# Changing an antibody Fv against a nuclear transport factor 2 family protein

The target is a bacterial nuclear transport factor 2 family protein: MSDTAMPDAIRAFVDTTNAGDSEGFVAAFTDDAYLNDWGREFHGRDGVASWNETDNIGKRSHFDVHGIRAGRMPEQYLLTLTVSGDGYNGPGTFTFDLRDGLIARFLIA

The starting Fv, with VH and VL each numbered sequentially: VH: EVQLVQSGAEVKKPGSSVKVSCKASGGTFSFSNFSWVRQAPGQGLEWMGAIIPYLGTPNYAQKFQGRVTITADESTSTAYMELSSLRSEDTAVYYCARQGSDYYALEYWGQGTLVTVSS VL: NFMLTQPHSVSESPGKTVTISCTRSSGSFDRYDVQWYQQRPGSAPTTVIYEGNKRPSGVPDRFSGSIDSSSNSASLTISGLKTEDEADYYCQSRESDTRNLIFGGGTKLTVL

Every structure and binding outcome here is a computed prediction, and nothing has been measured.

## Variant 1

VH takes N to V at position 33, L to F at 55 and Y to S at 104. The old residues touch target W38, the T95/L107/A109 patch and R40, respectively. Does predicted affinity go up or down?

Neither, it seems, so the starting design remains the parent. The hydrogen bond from VH 33 to the target W38 backbone disappears, and packing thins at target Y34, R40, T95 and R105. These losses do not explain the level result.

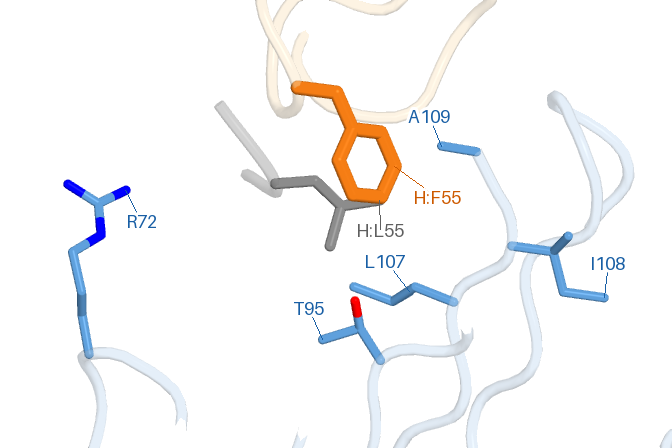
L to F at VH position 55 near target T95, L107 and A109, with the old side chain gray, the new orange and target residues blue. The close-ups each come from a single predicted structure, whose polar contacts are dashed; only those that persist from model to model count as bonds in the text.

## Variant 2

VH takes F to H at position 31 and N to S at 33. VH F31 lies against target Y34, R105 and L107, while VH N33 holds target W38. Would you keep the pair, cut it, or be indifferent?

Cut it: predicted binding worsens greatly, and no reliable complex emerges. Polar histidine may replace phenylalanine poorly, and serine may be too small to cover target W38.

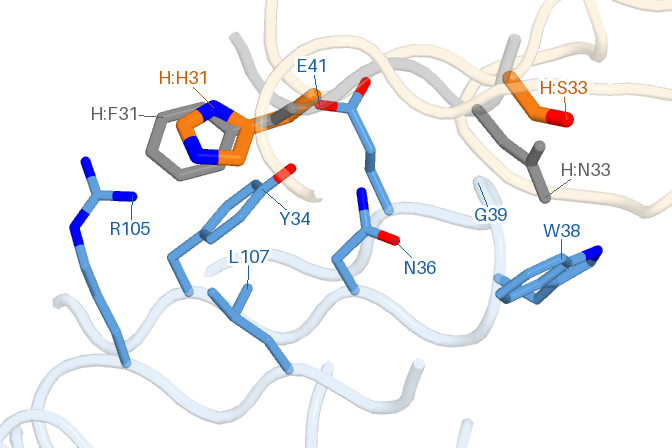
F to H at VH position 31 and N to S at 33, near target Y34, W38 and L107.

## Variant 3

VH takes S to T at position 101 and Y to S at 104; VL takes S to R at 96. The old VH residues contact target E41 and R40, while the VL serine has no consistent partner. Is this harmful or helpful?

Very harmful, the prediction suggests. The Fv cannot be placed with confidence, leaving no contacts to show which change is responsible.

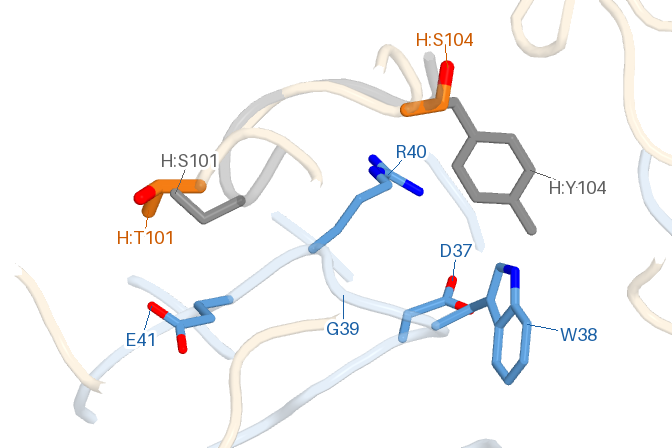
S to T at VH position 101 and Y to S at 104, near target R40 and E41.

## Variant 4

Y to S at VH position 104 joins D to Y at VL 97 and R to P at VL 99. VH Y104 rests on target R40, VL D97 grazes target loop 88–91, and VL R99 salt-bridges target D37 and touches W38. How does the variant compare with the parent?

It is predicted to bind comparably and is not adopted. The Fv shifts, and VL Y97 nestles among target W51, F63, V83, Y88, F94 and I108 while making several hydrogen bonds. That burial may offset the lost D37 salt bridge and reduced VH F31 packing.

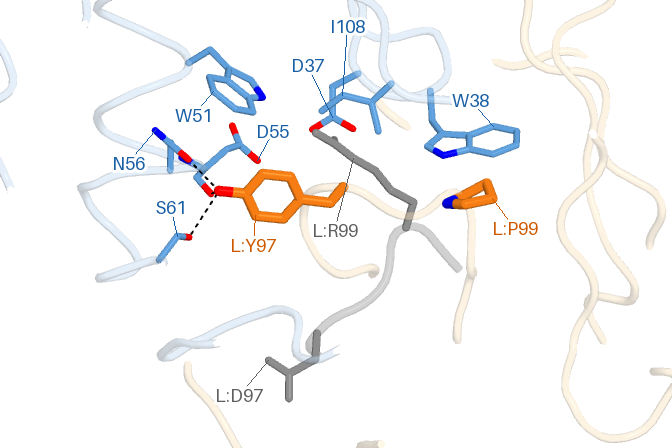
D to Y at VL position 97 and R to P at 99, near target D37, W38 and W51, with the old binder laid onto the new pose.

## Variant 5

VH takes T to S at position 28, which has no stable contact, and N to V at 33, where asparagine touches target W38 and hydrogen-bonds its backbone. Which way does predicted affinity move?

Up, and both changes enter the new parent. VH V33 gives up the hydrogen bond but still meets the tryptophan, while VH S28 stays uninvolved. A compact nonpolar side chain plausibly suits the indole ring. Valine is never tested alone, however, and any benefit in variant 1 would have been masked by its companions.

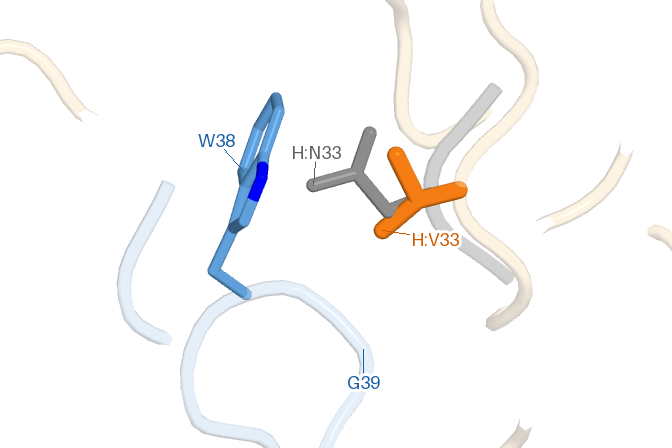
N to V at VH position 33, beside target W38 and G39.

## Variant 6

VH takes I to N at position 52 and Y to W at 54. The isoleucine touches target W38; the tyrosine hydrogen-bonds target Q76, D97 and R105 and leans on L107. What is your call: keep, cut or indifferent?

Cut, as modelled binding falls sharply. VH W54 retains target L107 but none of those hydrogen bonds, probably because it lacks the hydroxyl. VH N52 still meets target W38, though with a more polar surface, and VH F31, A50 and L55 lose some packing.

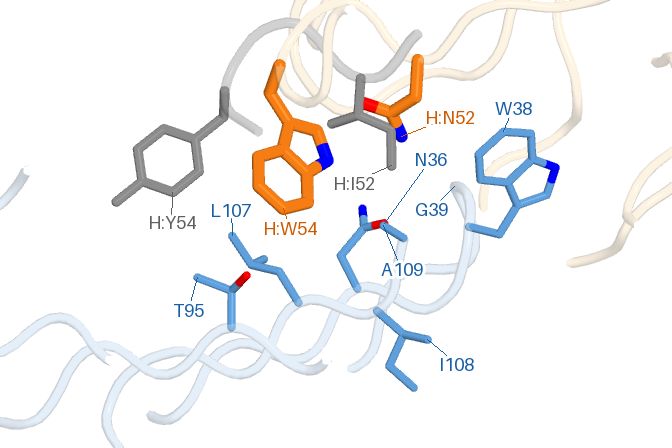
I to N at VH position 52 and Y to W at 54, near target W38 and L107.

## Variant 7

A to V at VH position 50 comes with S to I at VL 96. The alanine sits against target W38, and the serine makes no lasting contact. Do these changes help or harm?

They harm predicted binding badly, and no dependable arrangement is found. Valine may crowd the tryptophan, although the VL change could also contribute.

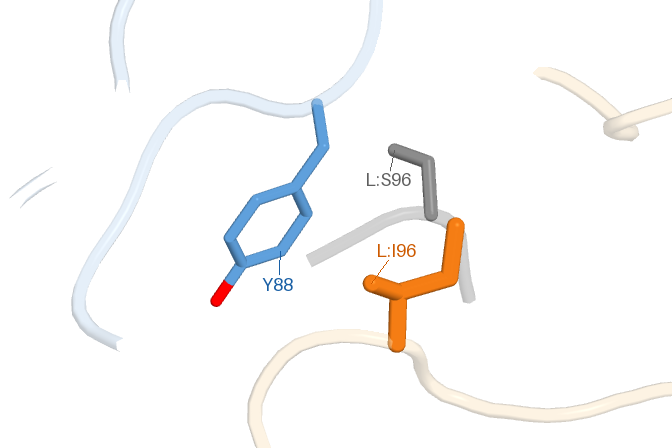
S to I at VL position 96, near target Y88.

## Variant 8

VH takes Y to D at position 54 and S to N at 101. The tyrosine bonds to target Q76, D97 and R105; the serine touches target E41 and pairs with it backbone to backbone. How does binding compare with the parent's?

It is predicted to be far worse. VH D54 disengages, perhaps being too short and repelled by target D97. VH N101 keeps the backbone bond but no longer packs against target E41.

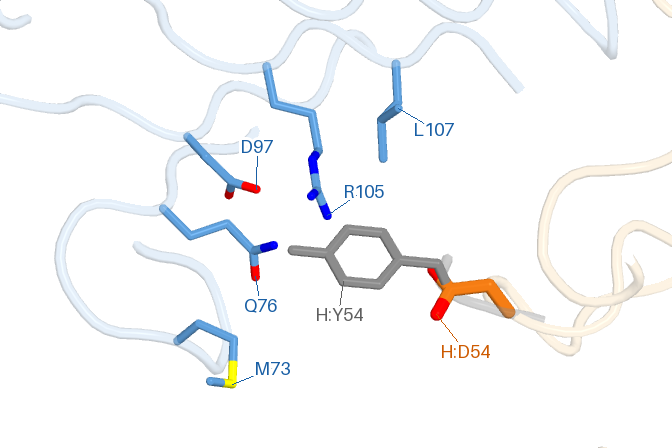
Y to D at VH position 54, near target Q76, D97 and R105.

## Variant 9

VH takes V to L at position 33, which touches target W38, and S to N at 101, which touches target E41. Does this push expected affinity up or down?

Down. VH L33 still contacts the tryptophan, and VH N101 again keeps only its backbone bond. The lost packing on target E41 or an awkward fit for the longer leucine could be the cause.

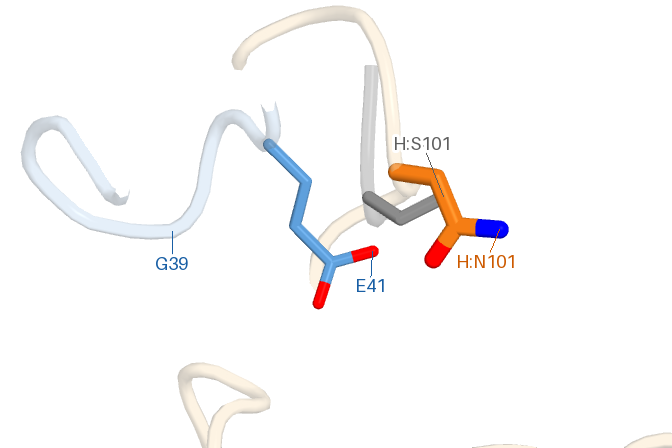
S to N at VH position 101, beside target G39 and E41.

## Variant 10

VH takes Y to N at position 54, L to F at 55 and Y to W at 104. In order, the old residues engage target Q76/D97/R105, T95/L107/A109 and W38/R40. Keep, cut or indifferent?

Cut: computed binding is much poorer, with no trustworthy placement. Phenylalanine is tolerated in variant 1, so suspicion falls more on the two lost tyrosines, whose reach and hydrogen bonding the replacements may not match.

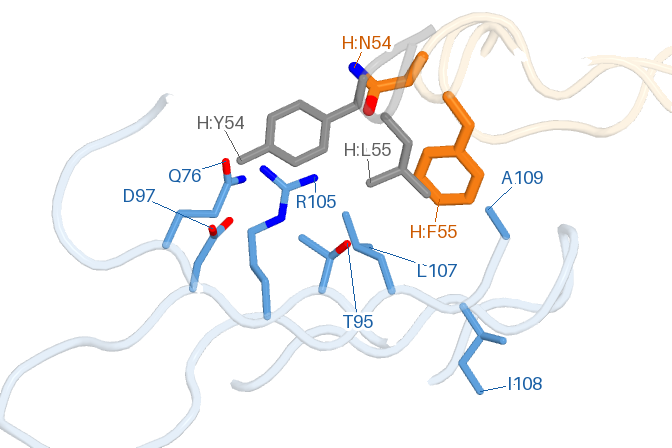
Y to N at VH position 54 and L to F at 55, near target D97, R105 and L107.

## Variant 11

V to I at VH position 33 accompanies R to K at VL 99. Both old residues touch target W38, and the arginine also salt-bridges target D37. Is the pair helpful or harmful?

Apparently very harmful to predicted binding, and the docking becomes uncertain. Isoleucine adds a carbon, while lysine keeps the charge but lacks arginine's flat guanidinium group, so exact shape may matter around this tryptophan.

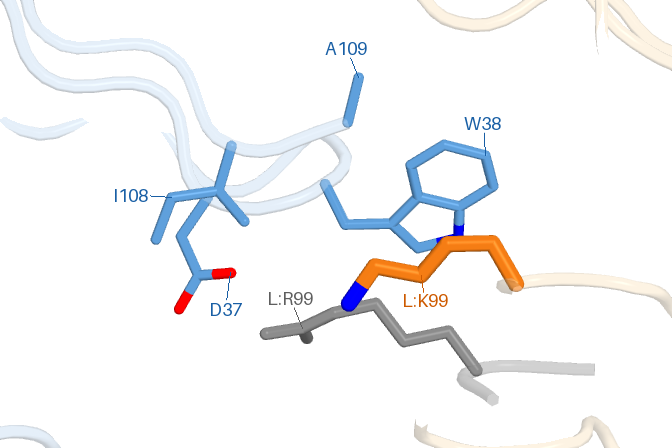
R to K at VL position 99, near target D37 and W38.

## Variant 12

VH takes A to K at position 50, I to P at 52 and S to T at 101. The first two positions flank target W38, and the third pairs with target E41. How does this fare against the parent?

Its expected binding is far weaker, without a credible bound structure. Lysine may force bulk and charge against the indole, and proline may distort CDR-H2.

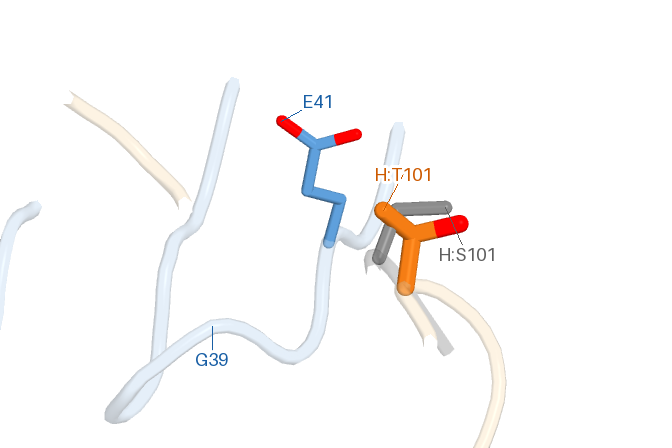
S to T at VH position 101, beside target G39 and E41.

## Variant 13

Y to F at VH position 54 is combined with R to Y at VL 99. The old tyrosine bonds to target Q76, D97 and R105, and the arginine pairs with target D37. Does modelled affinity rise or fall?

It falls steeply. VH F54 still rests on target L107 but loses the hydrogen bonds. VL Y99 trades the salt bridge for a hydrogen bond and touches target W38 and I108. The missing VH hydroxyl is a likely cause, consistent with variant 6, though the lost charge may matter too.

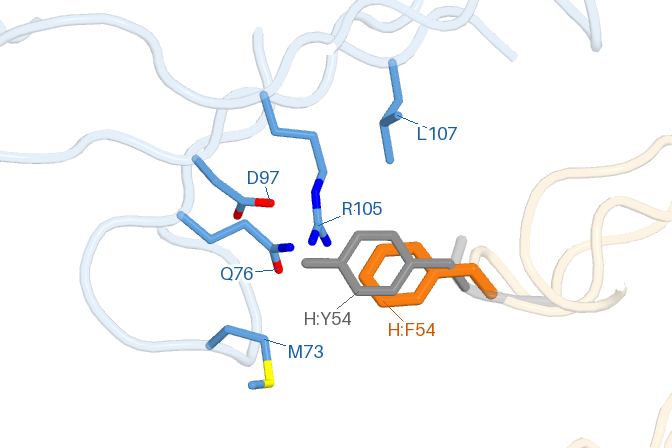
Y to F at VH position 54, near target Q76, D97 and R105.

## Variant 14

VH takes Y to D at position 54 and Q to W at 99; VL takes D to W at 97. The old residues hydrogen-bond target Q76/D97/R105, the W38 backbone and Y88, respectively. Would you keep these, cut them, or call it even?

Cut them: predicted binding drops heavily and the complex is unresolved. VH D54 already features in variant 8's decline, and the bulky tryptophans may add crowding.

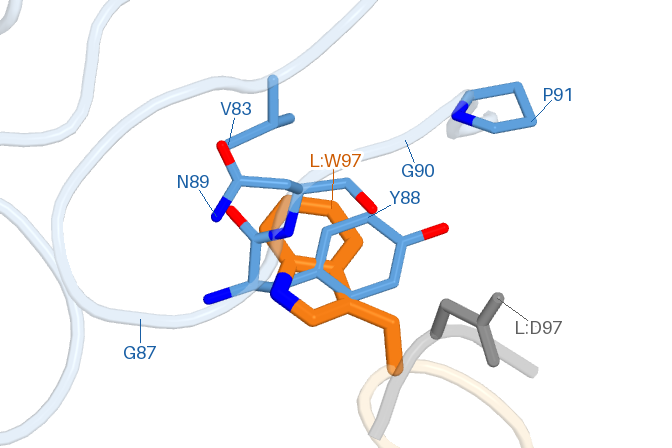
D to W at VL position 97, near target Y88 and N89, with the variant laid onto the parent's pose.

## Variant 15

VH takes S to T at position 101 and D to K at 102; VL takes R to K at 94. The serine pairs with target E41, the aspartate brushes target R40, and the arginine has no regular target partner. Harmful or helpful?

Helpful, by prediction, and all three pass into the new parent. Their contacts stay much the same, while VL R99 gains a hydrogen bond to the target A109 backbone. Lysine may suit nearby target E41 better than aspartate does, but the contacts do not settle this. Threonine also appears in variants 3 and 12, so it is no guarantee of improvement.

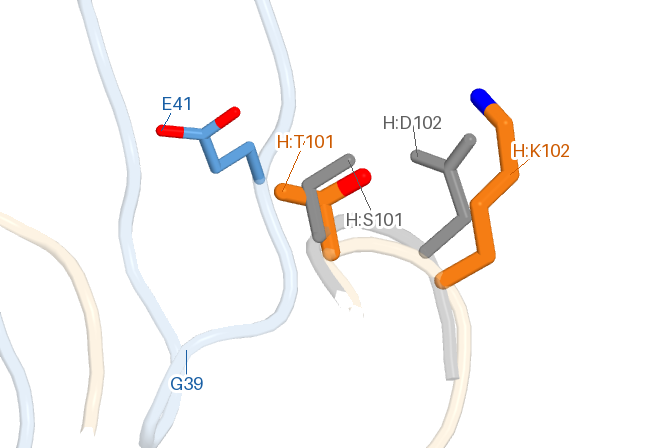
S to T at VH position 101 and D to K at 102, near target G39 and E41.

## Variant 16

VH takes G to H at position 100, K to W at 102 and Y to H at 104. The glycine and lysine skim target G39 and R40; the tyrosine lies against target W38 and R40, hydrogen-bonding the latter. Where does this stand relative to the parent?

It is predicted to bind far worse, with no convincing orientation. Extra bulk and the loss of glycine's flexibility may reshape CDR-H3, while histidine may not reach the tyrosine's partners.

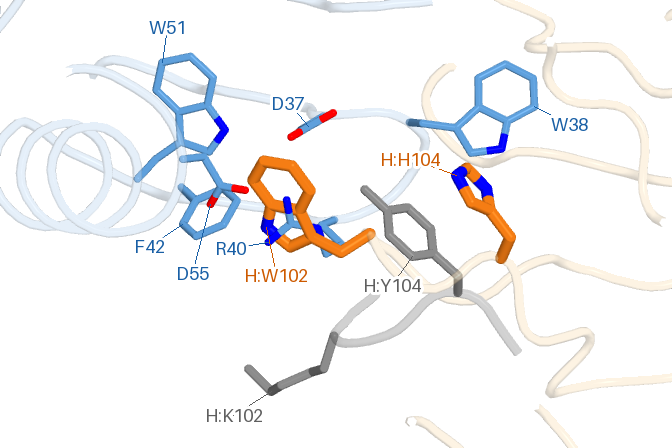
K to W at VH position 102 and Y to H at 104, near target W38 and R40, with the variant laid onto the parent's pose.

## Variant 17

VL takes R to E at position 31, which only grazes target N89, and S to R at 96, which lacks a persistent contact. Is predicted affinity pushed up or down?

Up, and both changes are kept. VL R96 lies against target G87 and hydrogen-bonds its backbone, while VL E31 has no steady partner. VL D97 gains contacts with target Y88 and N89, and VH N59 with target W38. A closer grip on the target's 87–89 loop probably helps, although neither change is isolated and the same arginine does not rescue variant 3.

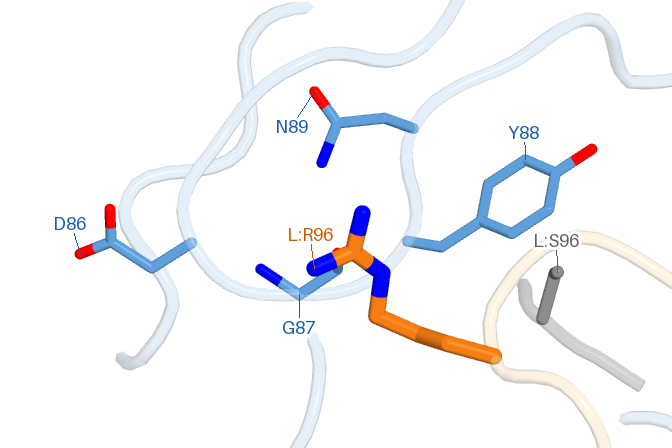
S to R at VL position 96, near target G87, Y88 and N89, with the old binder laid onto the new pose.

## The resulting design

Variant 17 is the best overall, carrying the changes from variants 5, 15 and 17. Its interface is confidently modelled, and it is predicted to bind far better than the start.

Its sequence: VH: EVQLVQSGAEVKKPGSSVKVSCKASGGSFSFSVFSWVRQAPGQGLEWMGAIIPYLGTPNYAQKFQGRVTITADESTSTAYMELSSLRSEDTAVYYCARQGTKYYALEYWGQGTLVTVSS VL: NFMLTQPHSVSESPGKTVTISCTRSSGSFDEYDVQWYQQRPGSAPTTVIYEGNKRPSGVPDRFSGSIDSSSNSASLTISGLKTEDEADYYCQSKERDTRNLIFGGGTKLTVL

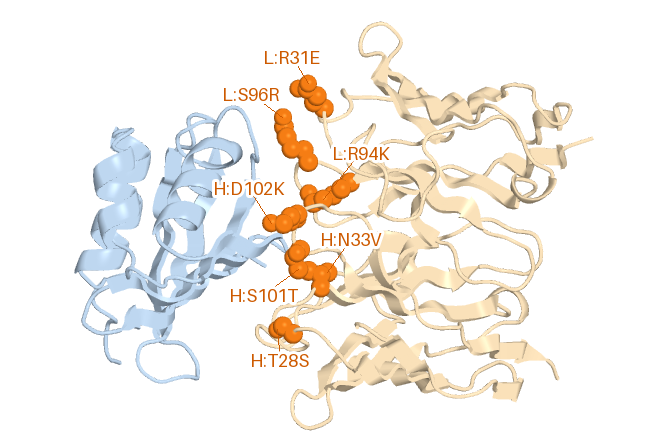
The final complex, with the target pale blue, the binder pale orange and side chains that differ from the start as orange spheres.

## What this target wants

Because every variant combines changes, preferences at single positions are inferences. The predictions favor a snug, largely nonpolar surround for target W38: valine at VH 33, alanine at VH 50 and isoleucine at VH 52. VH N59, VH Y104 and VL R99 complete it, and VH Q99 bonds to the tryptophan's backbone.

They also favor tyrosine at VH 54 for hydrogen bonds to target Q76, D97 and R105, with hydrophobic VH F31 and L55 covering target L107. Serine or threonine at VH 101 suits the pairing with target E41, and arginine at VL 96 can reach the target G87 backbone.

The predictions argue against replacing VH Y54, making VH 31 or 52 polar, enlarging VH 33 or 50, and adding bulk at VH 99 or 100.